A binder for this site has to bury a few nonpolar side chains on a surface crowded with threonines and acidic residues, without stranding those polar groups away from water. The target is a DUF6802 domain-containing protein from Nocardiaceae, and the site spans several of its strands and their adjoining loops.

Target sequence: MISSGEFPGLDMPDIDASSSLDGLGAVELNSPTQDINGDGILDTITTTDDDGMHVWTDTDLDGYADHVTVVEDDGDYAAWEYHRNPDGSGEWRKTDEGRLGEK

The starting design is a helical minibinder of 83 residues: EKINYYEFFKMKNKPIGPIIIPLIAMMDELGPEDKKEVQEILRKIQENPDEAEKYAKELVEIFIEKGPNEKKAKLLKKLFKKS

Folding the sequences together gives this model.
Amino acid sequence: MISSGEFPGLDMPDIDASSSLDGLGAVELNSPTQDINGDGILDTITTTDDDGMHVWTDTDLDGYADHVTVVEDDGDYAAWEYHRNPDGSGEWRKTDEGRLGEK
Amino acid sequence: EKINYYEFFKMKNKPIGPIIIPLIAMMDELGPEDKKEVQEILRKIQENPDEAEKYAKELVEIFIEKGPNEKKAKLLKKLFKKS
Repeated sequence: MISSGEFPGLDMPDIDASSSLDGLGAVELNSPTQDINGDGILDTITTTDDDGMHVWTDTDLDGYADHVTVVEDDGDYAAWEYHRNPDGSGEWRKTDEGRLGEK
Repeated sequence: EKINYYEFFKMKNKPIGPIIIPLIAMMDELGPEDKKEVQEILRKIQENPDEAEKYAKELVEIFIEKGPNEKKAKLLKKLFKKS
């Protein structure tokens, strides 16, 4: 019944704005559907559900996402970047967070 | 005239800045004339970061009105509580 290859967003981690991405390794970006930098090469998967939007982007086109932005339906948001260490490991580092509309 | 949209990943102004990234990702769902309108607004944001909240609201209105995805439009309406 469930097949990971049929739904591009299904292979993406199920995270929200309050999630810790500690221990989450490299995330493969299978079958990107959007080209957000306009160079003609698809680099982004966007998922949208009743709880929010997730935008996963592979900016260096190595097949793995290096940026994710999450915006939830209650206005919470967060963004992370994946940073590779010299030993070949990497970690997601949160680069932004907050709540839309809050002053 | 080519916008490097990755520059918006670095935009950390005001609480509504992060909504710009999903809107950029949805831009290809628009018709060519609407896409051009979105691109001009994005350029204005790059030139006037202190006004990003105003321009982000303009972007949201375009996607609510003209976007082909009703689920995304509904989410945007909920986030901005338009009546």

All structures are computed, and each verdict of stronger, weaker or unchanged binding is a prediction rather than a measurement. Each variant is compared with the baseline, the best design up to that point. Residues belong to the binder unless marked as the target's.

The first variant combines P15G, A25T and K72Q. Loop residue P15 grazes target Y77, L100 and E102, A25 in helix 2 sits loosely near target Q34, I36 and T46, and K72 in helix 5 rests on target T48 and M53. Predicted binding is stronger, and this becomes the baseline. The G15 backbone hydrogen-bonds to target Y77, T25 meets target Q34 and I36 and hydrogen-bonds to target T46, and Q72 stays against target M53. Threonine's methyl and hydroxyl plausibly suit this mixed patch, though no mutation is tested alone.

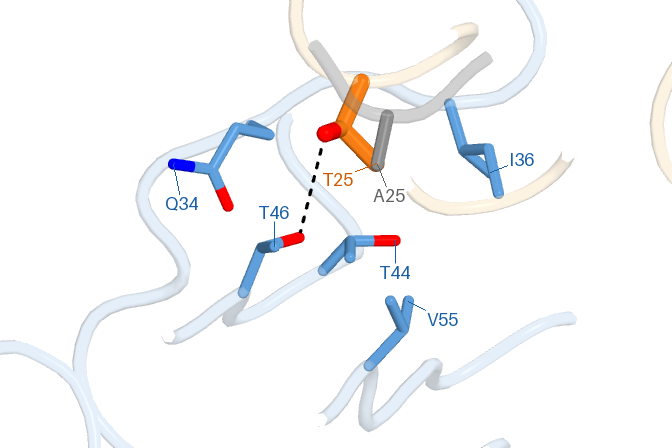
A25T beside target Q34, I36, T46 and V55, with the old side chain gray, the new one orange and target residues blue. Dashes in these pictures mark polar contacts in a single prediction; the text follows the consensus of the predictions, so the two can differ.

Y5R, I24T and L76I come next. Y5 in helix 1 lies against target I36 and N37, I24 also covers target I36, and L76 brushes target M53. The variant is strongly disfavored by the calculation, which finds no reliable way to place it on the target. Putting polar side chains around target I36 may remove its nonpolar cover.

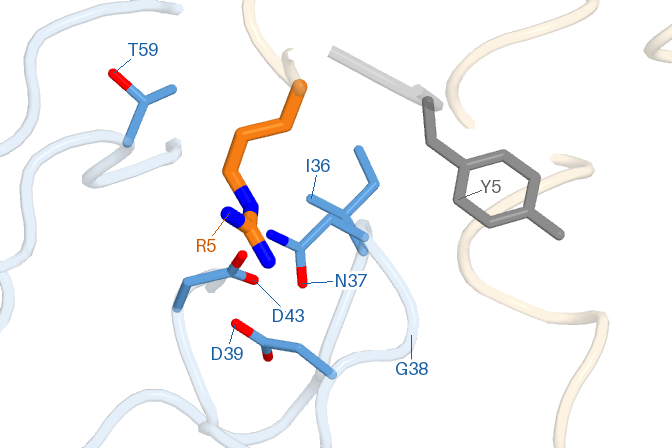
Y5R overlaid on the baseline pose, near target I36, N37, D39 and D43.

K14W and N69S alter two loop residues. K14 touches target K103 and hydrogen-bonds to its backbone, while N69 only skims target T48. The pair is predicted to be harmful. Neither replacement holds a steady contact, and G15 loses its bond to target Y77. The tryptophan seems to give up a polar interaction without finding a surface for its ring.

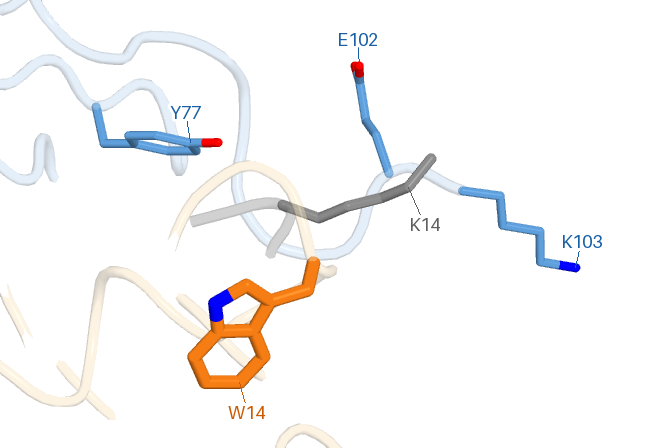
K14W with target Y77, E102 and K103.

Y5F removes the hydroxyl from the ring lying on target I36 and N37, and K12R replaces a loop lysine bonded to the backbone of target T95. Predicted binding is weaker. F5 keeps target I36 but loses target N37, and R12 has no lasting partner. Either lost interaction could explain why such conservative mutations carry a cost.

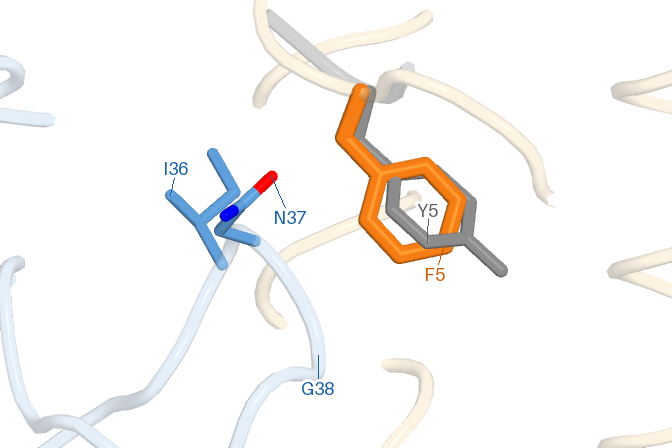
Y5F with target I36, N37 and G38.

I21T changes a helix 2 residue resting on target V55, while K82M changes one with no steady contact. Together they are predicted to be neutral, and neither is kept. T21 reaches target V55 and T69, as small contacts elsewhere come and go. Threonine's branched shape may preserve enough of the isoleucine's fit.

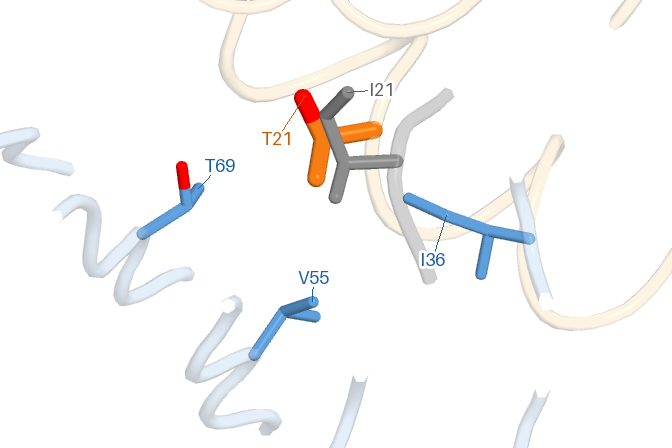
I21T with target I36, V55 and T69.

P22V and T25V both fall in helix 2, where P22 sits on target M53 and V55, and T25 touches target Q34 and I36 and bonds to target T46. Predicted binding is about the same, so the baseline stands. V22 meets target M53 and V71. V25 lies against target Q34, T46 and V55, with a backbone hydrogen bond to target Q34. The new packing may offset the missing hydroxyl.

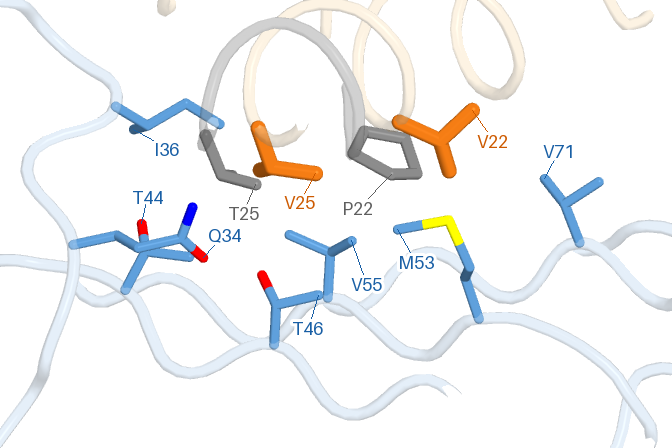
T25V and P22V with target Q34, T46, M53, V55 and V71.

In the variant with I19Q and I24L, the original I19 lightly touches target M53, V71 and L100, and I24 covers target I36. The mutations are predicted to be harmless but are not carried forward. Q19 settles against target L100 and L24 retains target I36. Position 19 may be exposed enough to accept an amide, while leucine preserves the nonpolar character of position 24.

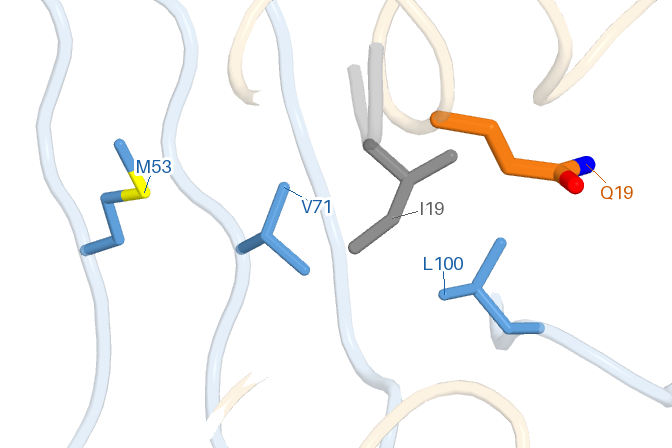
I19Q with target M53, V71 and L100.

F9P and L75K affect separate helices. F9 spreads over target I36, T57, T59 and H67, and L75 lies on target G52, M53 and D73. The pair is predicted to be severely deleterious, leaving no dependable model of the complex. Proline removes the ring and may distort helix 1, while lysine brings a charge against target M53. Either could be enough.

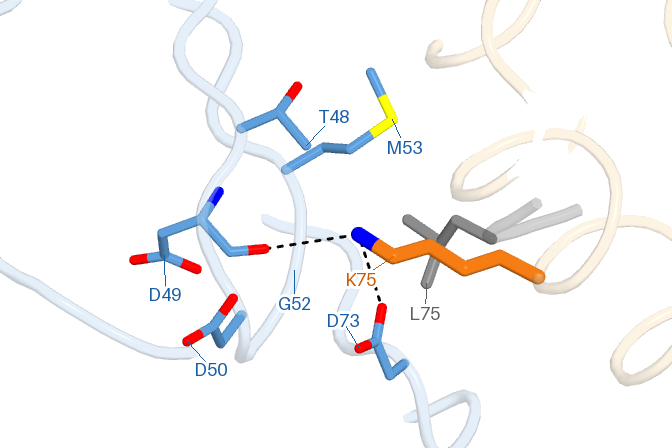
L75K with target D49, D50, G52, M53 and D73.

Another variant carries K12Q, I21L and K71N. In the baseline, K12 bonds to the backbone of target T95, I21 contacts target V55, and K71 in helix 5 leans on target T48. The calculation shows no clear preference, and the baseline is retained. Q12 hydrogen-bonds to target T69, L21 keeps target V55, and N71 hardly reaches target T48. The exchanged contacts appear roughly to balance.

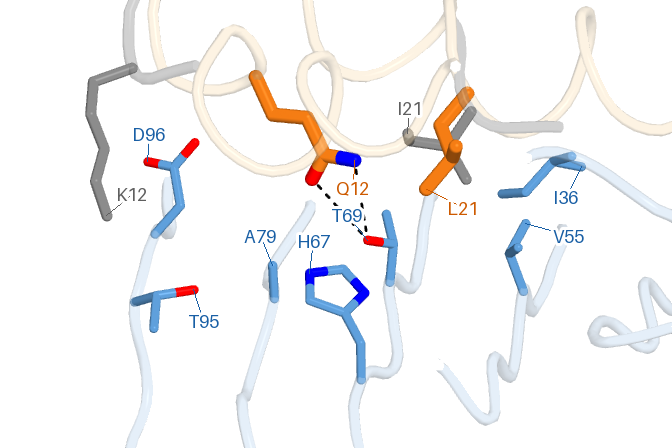
I21L and K12Q with target V55, T69 and T95.

P18A, I19S and I24E run along helix 2. P18 rests on target T69 and Y77, I19 grazes target M53, V71 and L100, and I24 contacts target I36. Predicted binding is far weaker, with no trustworthy bound arrangement. A likely cause is the combined loss of nonpolar surface, perhaps worsened by a carboxylate facing target I36 on an already acidic protein.

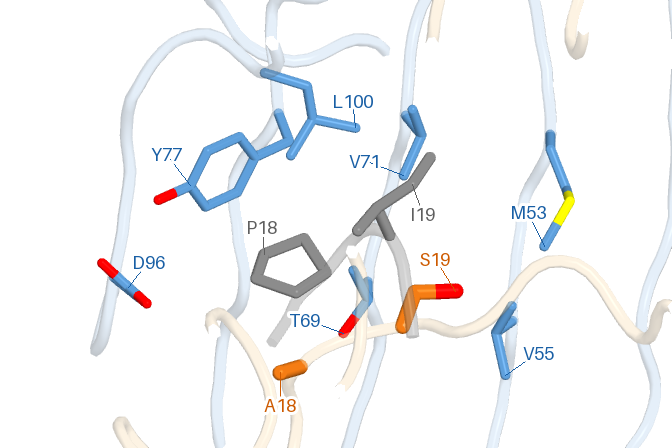
P18A and I19S with target M53, T69, V71, Y77 and L100.

D28L, E29Q and K71L each remove a charge. D28 sits at the edge of target D35, E29 has no steady partner, and K71 touches target T48. The set is predicted to stabilize the complex and becomes the baseline. L28 now lies against target Q34, L71 extends along target T48, D49 and D50, and Q29 remains free. Leucine can pack on the carbon atoms of polar residues, and losing the acids may ease repulsion, but these contributions cannot be separated.

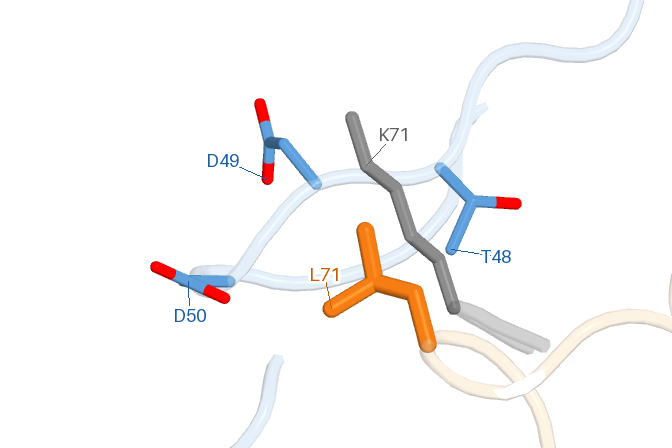
K71L with target T48, D49 and D50.

T25A, L28Q and L71K are then applied. Here T25 contacts target T46 and V55 and bonds through its backbone to target Q34, L28 touches target Q34, and L71 spans target T48 to D50. The variant is disfavored by the calculation. A25 keeps only the backbone bond, Q28 shifts to target D35 and bonds to its backbone, and K71 reaches only target T48. Lysine forms no salt bridge with the nearby aspartates, which suggests that packing matters more than charge at this edge.

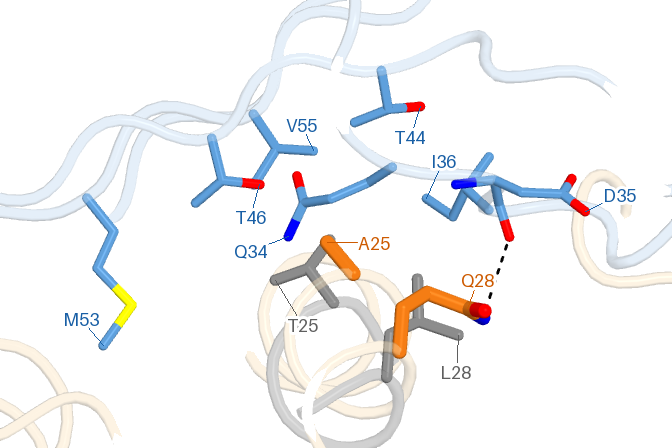
T25A and L28Q with target Q34, D35, T46 and V55.

Y6L arrives with E53D and K78N. Y6 lies on target I36, N37 and T59 and hydrogen-bonds to target D43, binder E53 has no stable contact, and K78 forms a salt bridge with target D73. The combination is predicted to be very harmful. L6 retains only target N37 and T59, N78 scarcely meets target D73, and binder D53 stays unengaged. Losing the polar links to target D43 and D73, along with some cover for target I36, is the probable cause.

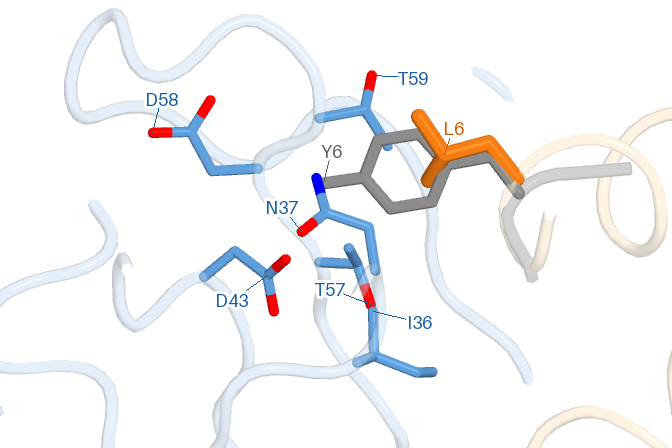
Y6L with target I36, N37, D43 and T59.

I16G removes a side chain that brushes target Y77 and L100, and L79I reshapes one resting on target D73 and L100. The pair is predicted to destabilize the complex. G16 makes no steady contact, whereas I79 adds target E72 and G75. Glycine may loosen the start of helix 2, although a poor fit of isoleucine cannot be excluded.

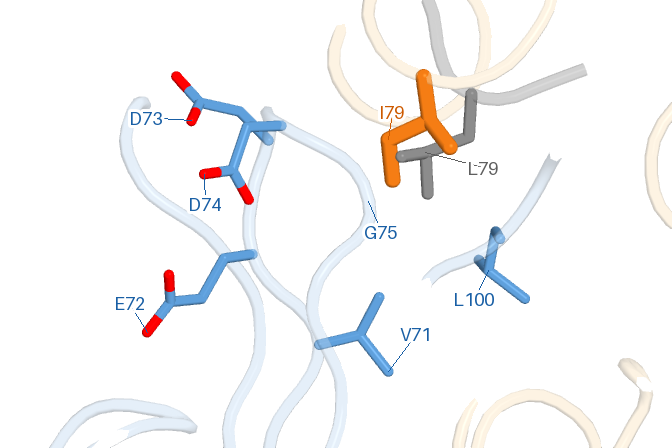
L79I with target E72, D73, G75 and L100.

I16V and L28V shorten two side chains, I16 at the fringe of target Y77 and L100, and L28 against target Q34. Predicted binding is weaker. V16 holds no contact, and V28 only grazes target Q34 and D35. Valine may lack the reach at these positions, and its branching is also less comfortable in a helix than leucine's.

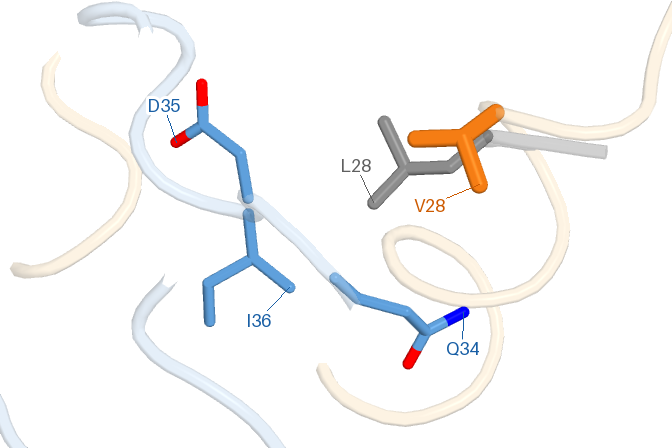
L28V with target Q34, D35 and I36.

E53Q changes a binder residue without a steady partner, and L71P replaces the leucine along target T48, D49 and D50. The variant is predicted to be deleterious. Q53 remains unengaged, P71 makes only slight contact with target T48, and L79 loses target L100. Proline probably sacrifices the leucine's packing and may shift helix 5.

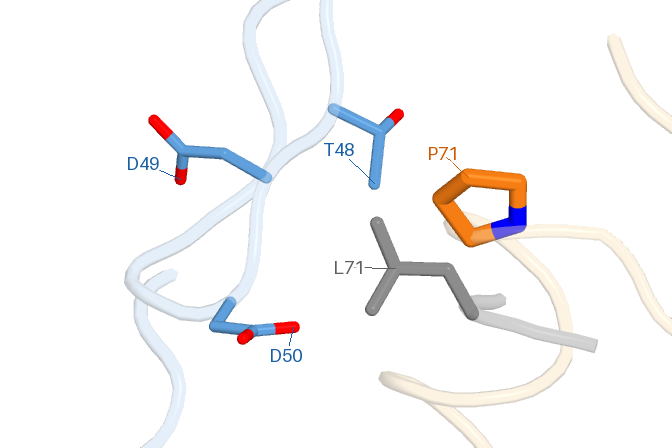
L71P with target T48, D49 and D50.

I24F, L28N and L75F replace aliphatic residues: I24 on target I36, L28 on target Q34, and L75 on target G52, M53 and D73. They are predicted to destabilize the complex greatly, and no convincing placement emerges. The rings may be too bulky for these spaces, but there are no reliable contacts to confirm this or to clear N28.

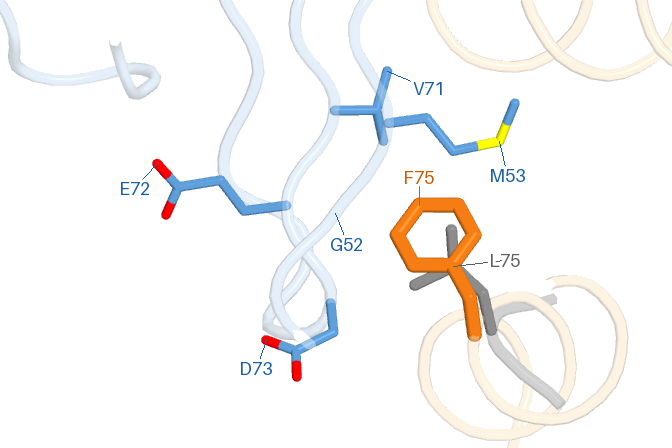
L75F with target G52, M53, V71 and D73.

P22V is now paired with L79V. P22 contacts target M53, V55 and T69, and L79 contacts target D73 and L100. The variant is strongly favored by the calculation and becomes the baseline. V22 lies on target M53 and V71, while V79 keeps the leucine's partners and adds target G75. Elsewhere, F9 and L28 gain target I36, and the G15 backbone bonds to target D96, suggesting that the whole binder seats better. Since P22V was neutral alongside T25V on an earlier baseline, the gain may come from L79V or from the combination.

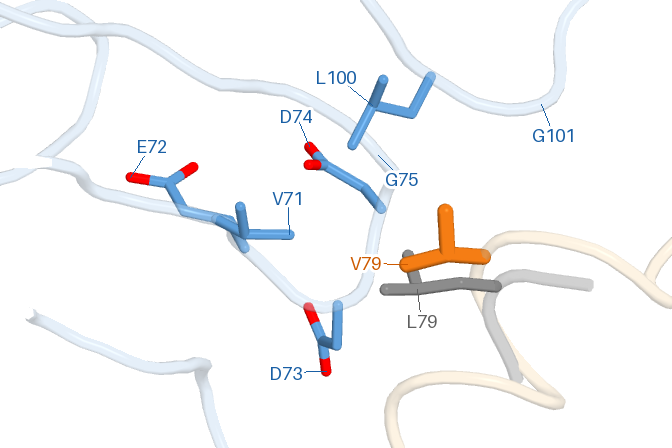
L79V with target V71, D73, G75 and L100.

This baseline is the best design overall, with far stronger predicted binding than the start. It carries P15G, P22V, A25T, D28L, E29Q, K71L, K72Q and L79V.

Final sequence: EKINYYEFFKMKNKGIGPIIIVLITMMLQLGPEDKKEVQEILRKIQENPDEAEKYAKELVEIFIEKGPNELQAKLLKKVFKKS

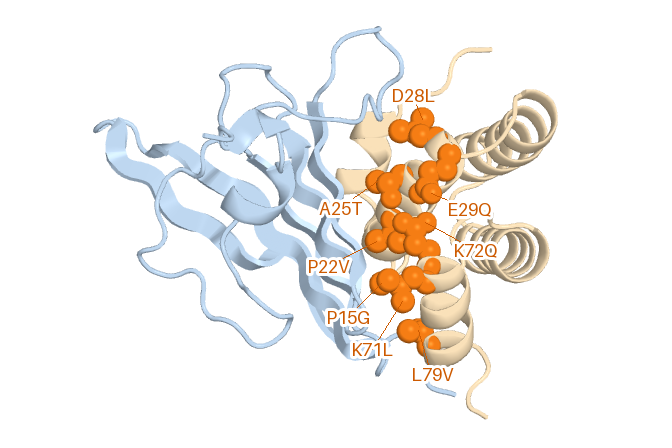
The final complex, with the target pale blue, the binder pale orange and the side chains that differ from the start as orange spheres.

The predictions favor a binder that covers the target's nonpolar residues closely and meets its acids with a few specific polar groups, although every preference is inferred from mutations made in combination. Around target I36, they favor aromatic Y5, Y6 and F9, with isoleucine or leucine at 24 and leucine at 28. Over target M53, V55, V71 and L100, they favor compact aliphatic residues: valine at 22 and 79, and leucine at 75. Leucine also suits binder position 71, despite its acidic neighbors on the target. The polar links to preserve run from Y6 to target D43, from K78 to target D73, and from the G15 backbone to target Y77 and D96.

There is some freedom, since position 21 accepts isoleucine, leucine or threonine, 25 accepts threonine or valine, and 19 tolerates glutamine. The predictions argue against charges at 5, 24 or 75, aromatic rings at 24 or 75, proline at 9 or 71, and shorter side chains at 16 or 28.